A binder for this site on a bacterial putative pre-16S rRNA nuclease faced a problem of mixed chemistry. The largely helical surface set leucines and alanines among arginines, glutamines and acidic residues, so a partner had to cover nonpolar groups while accommodating the charges beside them.

Target sequence: MKGRVLAVDYGSRRIGLALSDPTGTATEPLPTVERRGDDQAAREVAEVARQRGARTVVVGLPLRLDGTEGPQAQAARRFALRLEQYAGVPVRLWDERLTSVQAERLLVDGGIRRARRRLLRDQLSAALLLRSFLEAQPDP

Starting minibinder: QSAEERYYRGLRIATELMTRIARVIRRMERRRREGEQTEELEEEDEEEIRRLKRALRRVWRFLASQ

Predicted structure:
């Protein structure tokens, strides 16, 4: 994948963000965007993508473990479509089932209490999504 | 380096360690599925996971202290 990729973890109140370097070898978590409404959030995320020079945006698709879409996945899909209207670059959906399950296991294994696990998972989710996406891509 | 910069660096390091653990687990599962797993390879993979988890626990402690 050539160029920076911006990963987006669509959430109910806060949208997680992470950005790759141009070669796709390093990732950086970014400050979250508050979601006061989907149109406002999509415009702000698109502006982050433009300001940071992202060539591709990836939105996490929170499928149920059996691979079906629930309300959260449907909301993420709708957000991705709205984001594509503003971003000016391709917007991709990416399955995050395995990274979500694995992240929770590692937090539990580390002895992190439930409330703190939720916070860390929210802060790490976009970066983990980004790593998963980048590792699945062919070499540039 | 500010406290915020150190915190985000910690998040980045945790992401990398978790990704590496996932990579090892996928390799173990592939080998089992394809009949290529041996006791020696499994022990090597398990030791690598233990090492990565120890490093990750240190990063969790740092992040939890912020």
């Amino acid at each position: 994948m050539k160029g920076r990729v911006l990963a987006v973890d669509y959430g109910s109140r806060r949208i997680g963000l992470a950005l790759s370097d141009p070669t796709g070898t390093a990732t950086e978590p970014l400050p979250t965007v508050e979601r006061r409404g989907d149109d406002q959030a999509a415009r702000e995320v698109a502006e982050v993508a433009r300001q940071r020079g992202a060539r591709t945006v990836v939105v996490g698709l929170p499928l149920r473990l059996d691979g079906t879409e629930g309300p959260q996945a449907q909301a993420a899909r709708r957000f991705a479509l709205r984001l594509e209207q503003y971003a000016g670059v391709p917007v991709r959906l990416w399955d995050e089932r395995l990274t979500s399950v694995q992240a929770e296991r590692l937090l539990v294994d580390g002895g992190i209490r439930r409330a703190r696990r939720r916070l860390l998972r929210d802060q790490l989710s976009a970066a983990l999504l980004l790593r998963s996406f980048l590792e699945a891509q062919p070499d540039p | 380096q500010s406290a915020e910069e150190r915190y985000y660096r910690g998040l980045r390091i945790a992401t990398e360690l978790m990704t590496r653990i996932a990579r090892v687990i996928r390799r173990m599962e592939r080998r089992r599925r394809e009949g290529e797993q041996t006791e020696e390879l499994e022990e090597e993979d398990e030791e690598e996971i233990r090492r990565l988890k120890r490093a990750l626990r240190r990063v969790w402690r740092f992040l939890a202290s912020q």

The binder had 66 residues and met the target with two helices. Each variant was made from, and compared with, the best design so far, called the baseline. All structures and outcomes were computed, and none was confirmed by experiment. Residues belong to the binder unless marked as the target's.

## Variant 1: Three aromatics and an alanine

In Y7T/Y8R/W60M/A64Y, the replaced Y7 had hydrogen-bonded to target Q123, Y8 had rested on target P29, and A64 had grazed target R116. W60 had lain among target L107, I112, L120 and L124, hydrogen-bonding to the backbone of target L106. Computed binding went down sharply. No reliable complex emerged, perhaps because three aromatic contacts were removed together.

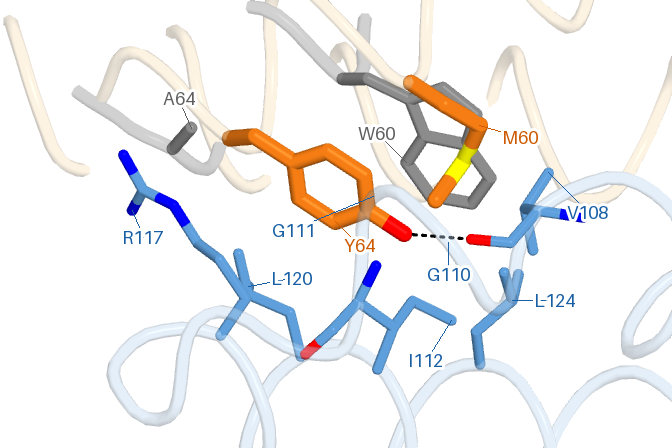
W60M/A64Y near target I112, L120 and L124, with old side chains gray, new ones orange and target residues blue. These views use one predicted model apiece and draw its polar contacts as dashes; the text counts only contacts that most of the models share.

## Variant 2: Positions 11, 21, 60 and 64

L11Y/I21E/W60H/A64W again changed W60 and A64, along with L11, which touched target Q123 and L124, and I21, which touched target L106. The predicted loss was large. The binder could not be placed with confidence; a carboxylate beside target L106 was one of several possible causes.

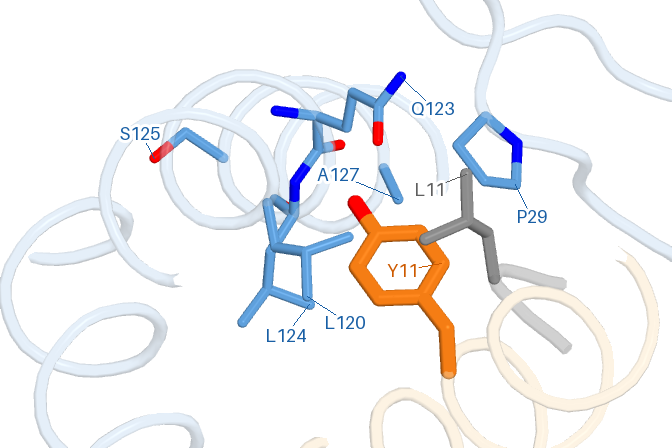
L11Y beside target P29, Q123 and L124.

## Variant 3: Two leucines and an arginine

L11Q/R26Q/L63V altered L11, the salt bridge from R26 to target E135, and L63, which lay against target L120 and made a backbone hydrogen bond to target R116. The variant came out far behind in the prediction. Its position was uncertain, but reduced nonpolar coverage and the missing charge could both have contributed.

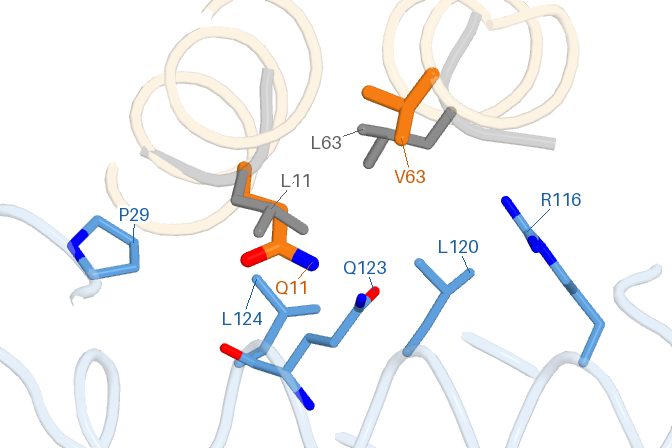
L11Q/L63V laid onto the baseline's pose, near target R116, L120, Q123 and L124.

## Variant 4: Threonine 19

T19S removed a methyl group from a residue lying against target R131. Computed binding was essentially unchanged, and the edit was set aside. Serine kept the contact, suggesting that the methyl was dispensable.

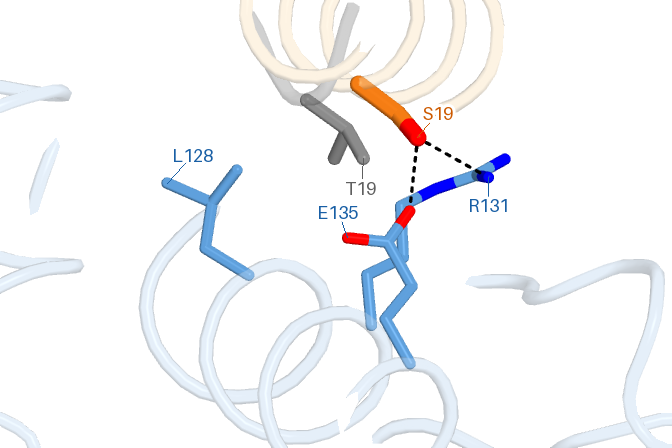
T19S with target L128, R131 and E135.

## Variant 5: Threonine 15

T15A shortened a first-helix residue that pressed on target A127. It was predicted to boost binding and became the baseline. Alanine only brushed target L124, A127, L128 and R131, while W60 gained a contact with target G110. A small side chain without a hydroxyl probably let the helix settle more comfortably over this largely nonpolar patch.

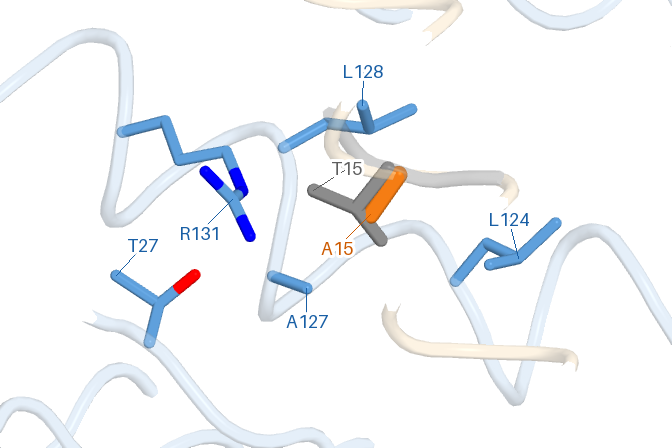
T15A facing target L124, A127, L128 and R131.

## Variant 6: Around target L106

Y7D/M18L/I21E/L56A replaced Y7, the partner of target Q123, and three residues touching target L106, of which M18 also reached target A103 and L128. Much weaker binding was predicted. There was no dependable pose, although stripping nonpolar cover from a leucine while adding a nearby charge would plausibly be costly.

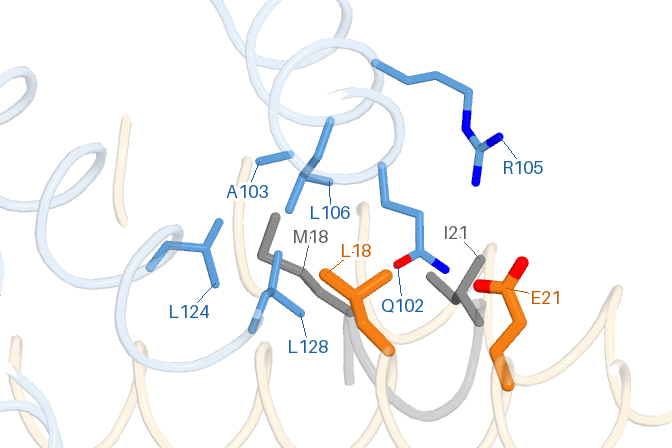
M18L/I21E near target A103, L106 and L128.

## Variant 7: Phenylalanine 62

F62W enlarged a second-helix residue that had no persistent contact with the target. Computed binding went down. Tryptophan made no lasting contact either, so the interface did not explain the result.

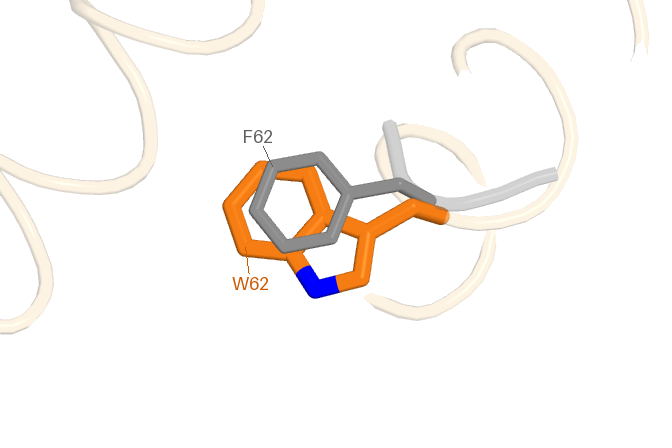
F62W, with no target residue close enough to be drawn.

## Variant 8: Positions 15, 60 and 64

A15D/W60F/A64G changed the alanines near target A127 and R116, and the tryptophan beside target L107 and I112. A large predicted loss followed. With the binding mode unresolved, the suspects included a buried aspartate, a lost indole hydrogen bond and a helix-loosening glycine.

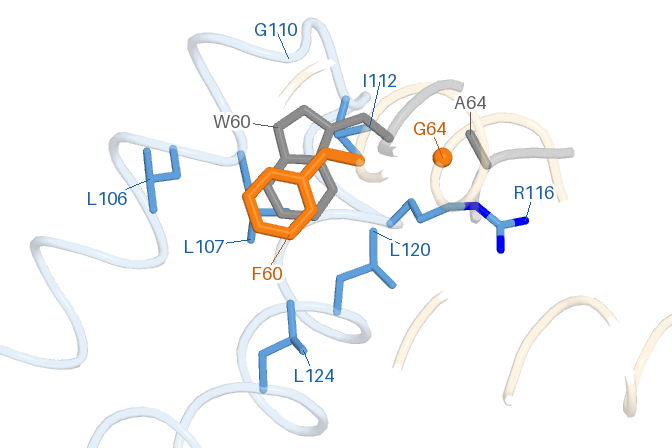
W60F/A64G with target L107, I112, R116 and L120.

## Variant 9: Positions 29, 53, 60 and 66

E29A/K53L/W60L/Q66N replaced W60 together with K53, which formed a salt bridge to target D109. E29 had no regular target partner, and Q66 only skimmed target R116. The combination was predicted to diminish binding greatly. It yielded no trustworthy complex, so the loss of the salt bridge could not be separated from the other changes.

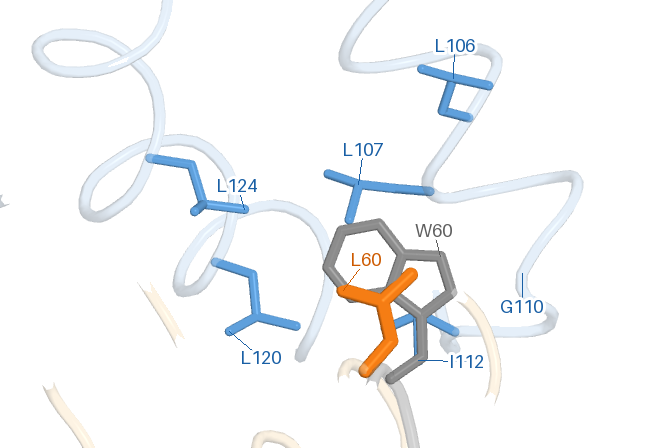
W60L among target L106, L107, I112 and L120.

## Variant 10: Adjacent pairs on each helix

In A22M/R23Q/L63Y/A64Y, the alanines had lightly touched target Q102 and R116, R23 had paired with target E135, and L63 had met target L120 and R116. The variant came out behind in the prediction.

M22 reached target Q102 and L128, and Y64 lay against target R116 and L120, but Y63 and W60 no longer held target L120. Q23 offered target E135 a neutral hydrogen bond in place of the salt bridge, and R12 lost its contact with target P29. The added contacts apparently did not make up for those displaced.

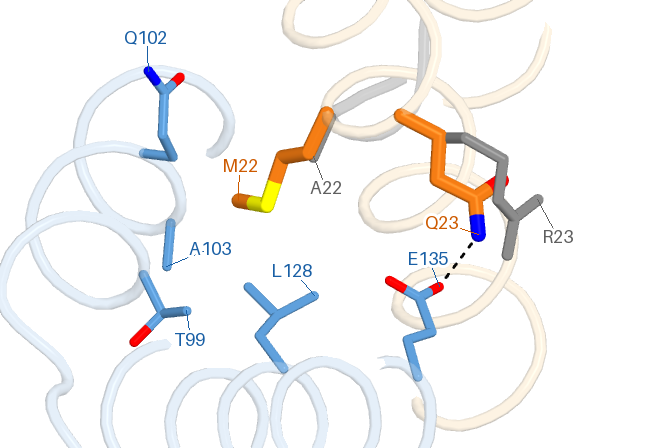
A22M/R23Q near target Q102, L128 and E135.

## Variant 11: Isoleucine 25

I25E introduced a charge where isoleucine had just reached target Q102. The prediction stayed about level, and the edit was not kept. Glutamate formed a salt bridge with target R105, but W60 lost touch with target G110, and the backbone hydrogen bond to target R116 shifted from L63 to A64. An exposed ion pair may have done little more than repay the cost of shedding water.

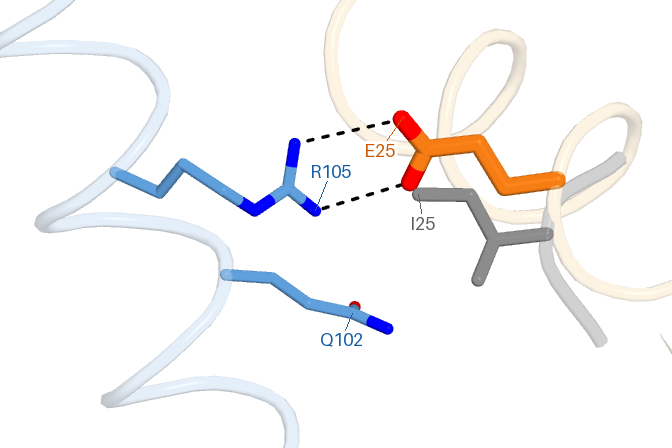
I25E beside target Q102 and R105.

## Variant 12: Positions 26, 56 and 63

R26K/L56H/L63I changed a partner of target E135 and the leucines against target L106 and L120. Computed binding fell steeply. No convincing pose remained; a polar histidine at the nonpolar contact, or β-branching within the helix, might have been responsible.

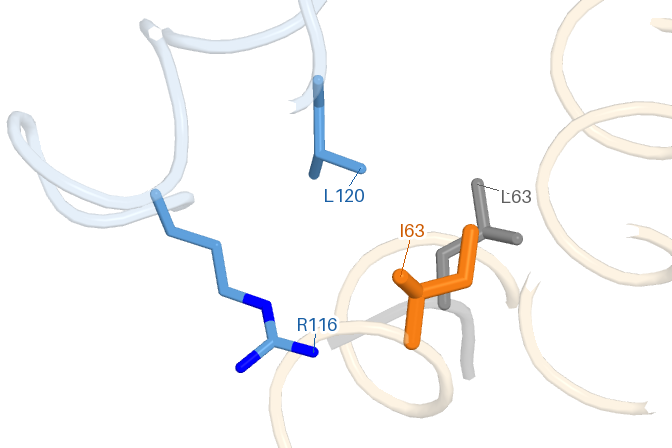
L63I near target R116 and L120.

## Variant 13: Arginine 12

R12I replaced an arginine resting on target P29. The variant was predicted to bind more weakly. Isoleucine touched both target T27 and P29, but R26 lost its salt bridge to target E135, suggesting that the branched side chain had nudged the first helix out of position.

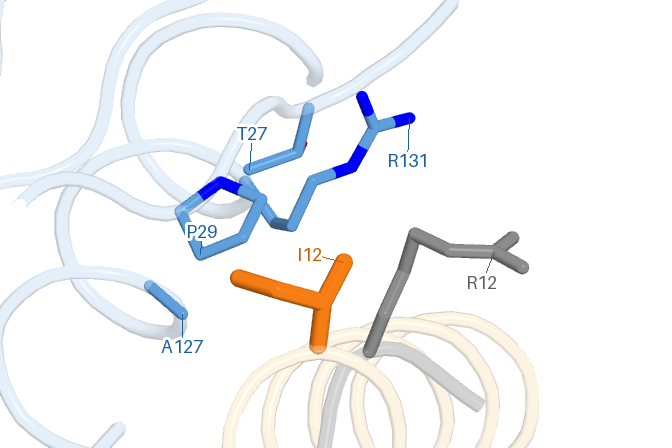
R12I with target T27, P29 and R131.

## Variant 14: Positions 19, 25 and 60

T19S/I25E/W60L combined edits to the residues near target R131 and Q102 with replacement of the tryptophan spanning the target's nonpolar patch from L106 to L124. Computed binding went up, and all three edits entered the baseline.

S19 stayed against target R131, and E25 paired with target R105. L60 retained only target L107 and I112, while M18 moved from target A103 toward L107 and L124 and gained a backbone hydrogen bond to target Q102. The smaller leucine may have allowed this repacking. T19S and I25E had each been neutral alone, which pointed to W60L or a joint effect, but W60L was never tested singly. Its presence here showed that it did not by itself account for the predicted loss in variant 9.

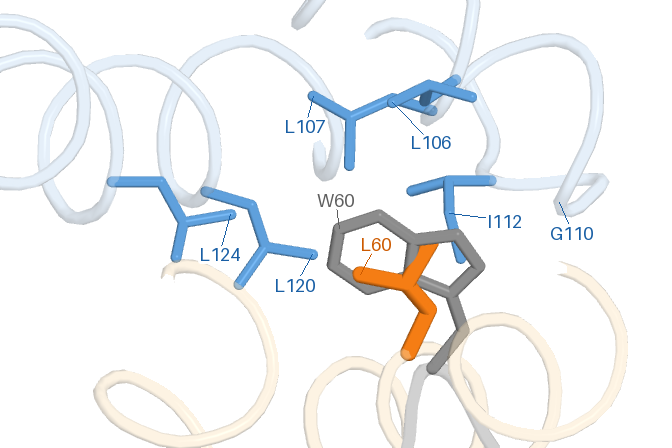
W60L facing target L107, I112, L120 and L124.

## Variant 15: Along the first helix

Y7H/R12H/M18K altered the contacts with target Q123 and P29, and the methionine now nestled among target L106, L107, L124 and L128. The predicted loss was severe. No reliable placement was found, though burying lysine among leucines seemed the likeliest liability.

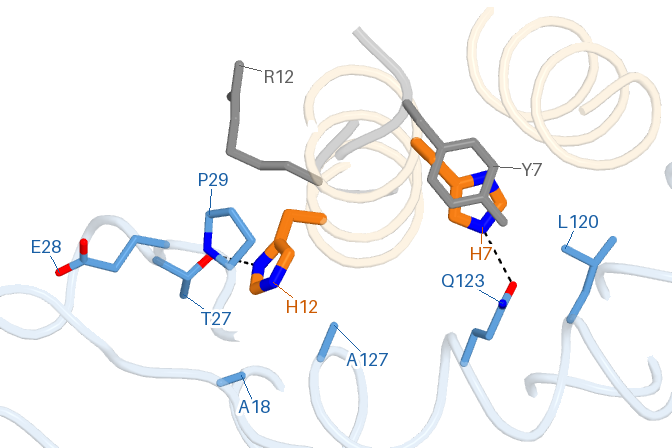
R12H/Y7H near target T27, P29 and Q123.

## Variant 16: Position 12 again

R12G removed the side chain lying on target P29. Predicted binding scarcely moved, and arginine was retained. Glycine made only glancing contact with target T27 and P29, while A15 settled against target A127 and L128. The predicted loss with R12I therefore probably reflected isoleucine's shape more than a need for arginine.

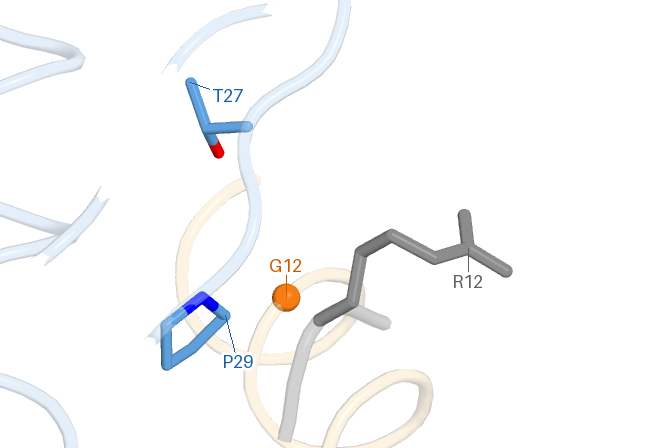
R12G beside target T27 and P29.

## Variant 17: Positions 21, 52, 61 and 65

I21V/L52I/R61Q/S65A trimmed the isoleucine against target L106 and changed three second-helix residues that lacked stable target contacts. The variant was predicted to bind more tightly and became the baseline.

V21 still touched target L106, and Q61 hydrogen-bonded to the backbone of target G110, although M18 lost its hydrogen bond to target Q102. I52 and A65 remained out of steady contact. The new bond to the loop or alanine's preference for helices could have helped, but no edit was isolated.

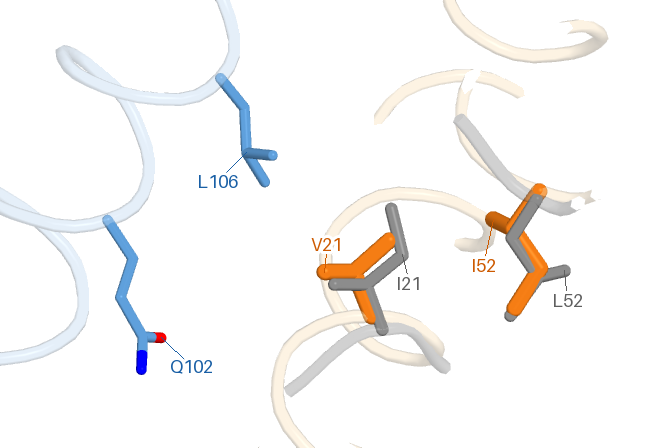
I21V/L52I with target Q102 and L106.

## Variant 18: Positions 25, 57 and 66

E25D/R57F/Q66D changed the partner of target R105, the glutamine near target R116, and R57, which touched target G110 and hydrogen-bonded to the backbone of target D109. There was no appreciable predicted change, and the baseline stood. Neither aspartate held a target contact, whereas F57 lay against target D109 and G110, possibly compensating for the lost polar bonds.

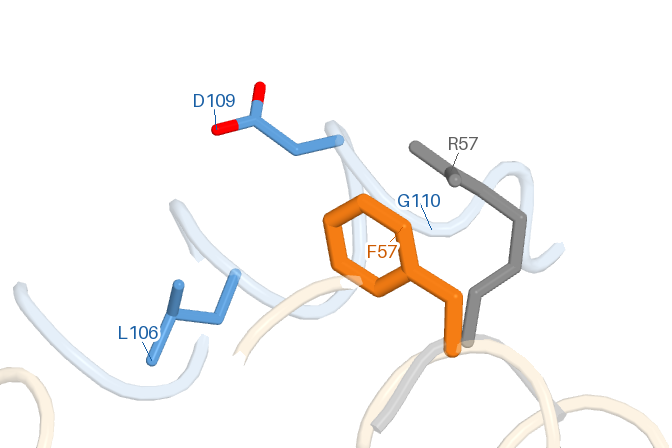
R57F near target L106, D109 and G110.

## Variant 19: Positions 16, 25 and 64

In E16R/E25L/A64R, the glutamates had met target R131 and R105, and A64 had made a backbone hydrogen bond to target R116. The variant finished far behind in the prediction.

R16 lost hold of the target, L25 merely brushed target Q102, and M18 exchanged target L124 for A103. R64 kept the backbone bond and lay against target I112 and R116. Every edit made the binder more positive near a target arginine, so repulsion was a reasonable explanation.

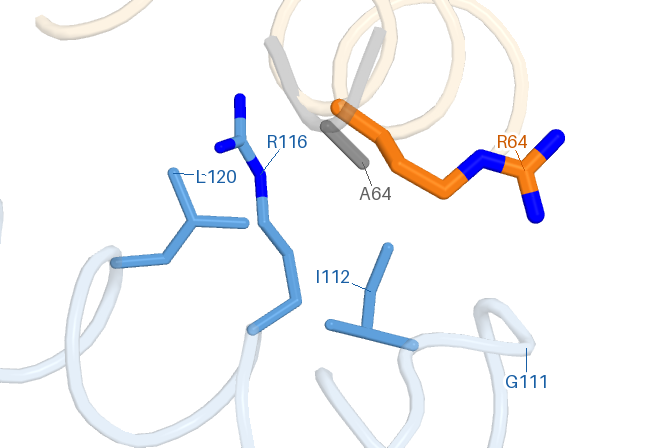
A64R beside target I112, R116 and L120.

## What the predictions favored

Variant 17 was the best design overall, carrying T15A/T19S/I21V/I25E/L52I/W60L/R61Q/S65A. It had a confidently modelled interface and was predicted to bind far more tightly than the starting design.

Final sequence: QSAEERYYRGLRIAAELMSRVARVERRMERRRREGEQTEELEEEDEEEIRRIKRALRRVLQFLAAQ

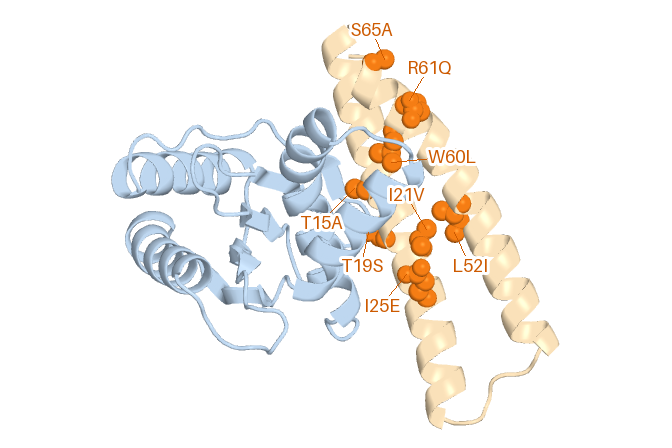
The final complex, with the target pale blue, the binder pale orange and side chains that differ from the start shown as orange spheres.

The predictions favored a nonpolar core of moderate bulk, with L11, M18, V21, L56, L60 and L63 covering the target's L106, L107, I112, L120, L124 and L128. Position 15 suited a small alanine facing target A127, the only predicted gain traced to a single edit.

Around this core, the favored design placed Y7 and Y8 against target Q123 and P29, R23 and R26 opposite target E135, K53 opposite target D109, and Q61 within hydrogen-bonding reach of the target's G110 backbone. Position 19 accepted serine or threonine, and the salt bridge from E25 to target R105 appeared optional.

The predictions argued against isoleucine at 12 and tryptophan at 62. Less certainly, because the edits came in groups, they disfavored charged or polar side chains in the core, replacement of L63 or A64, removal of the basic partners of target D109 and E135, and added positive charge facing the target's arginines.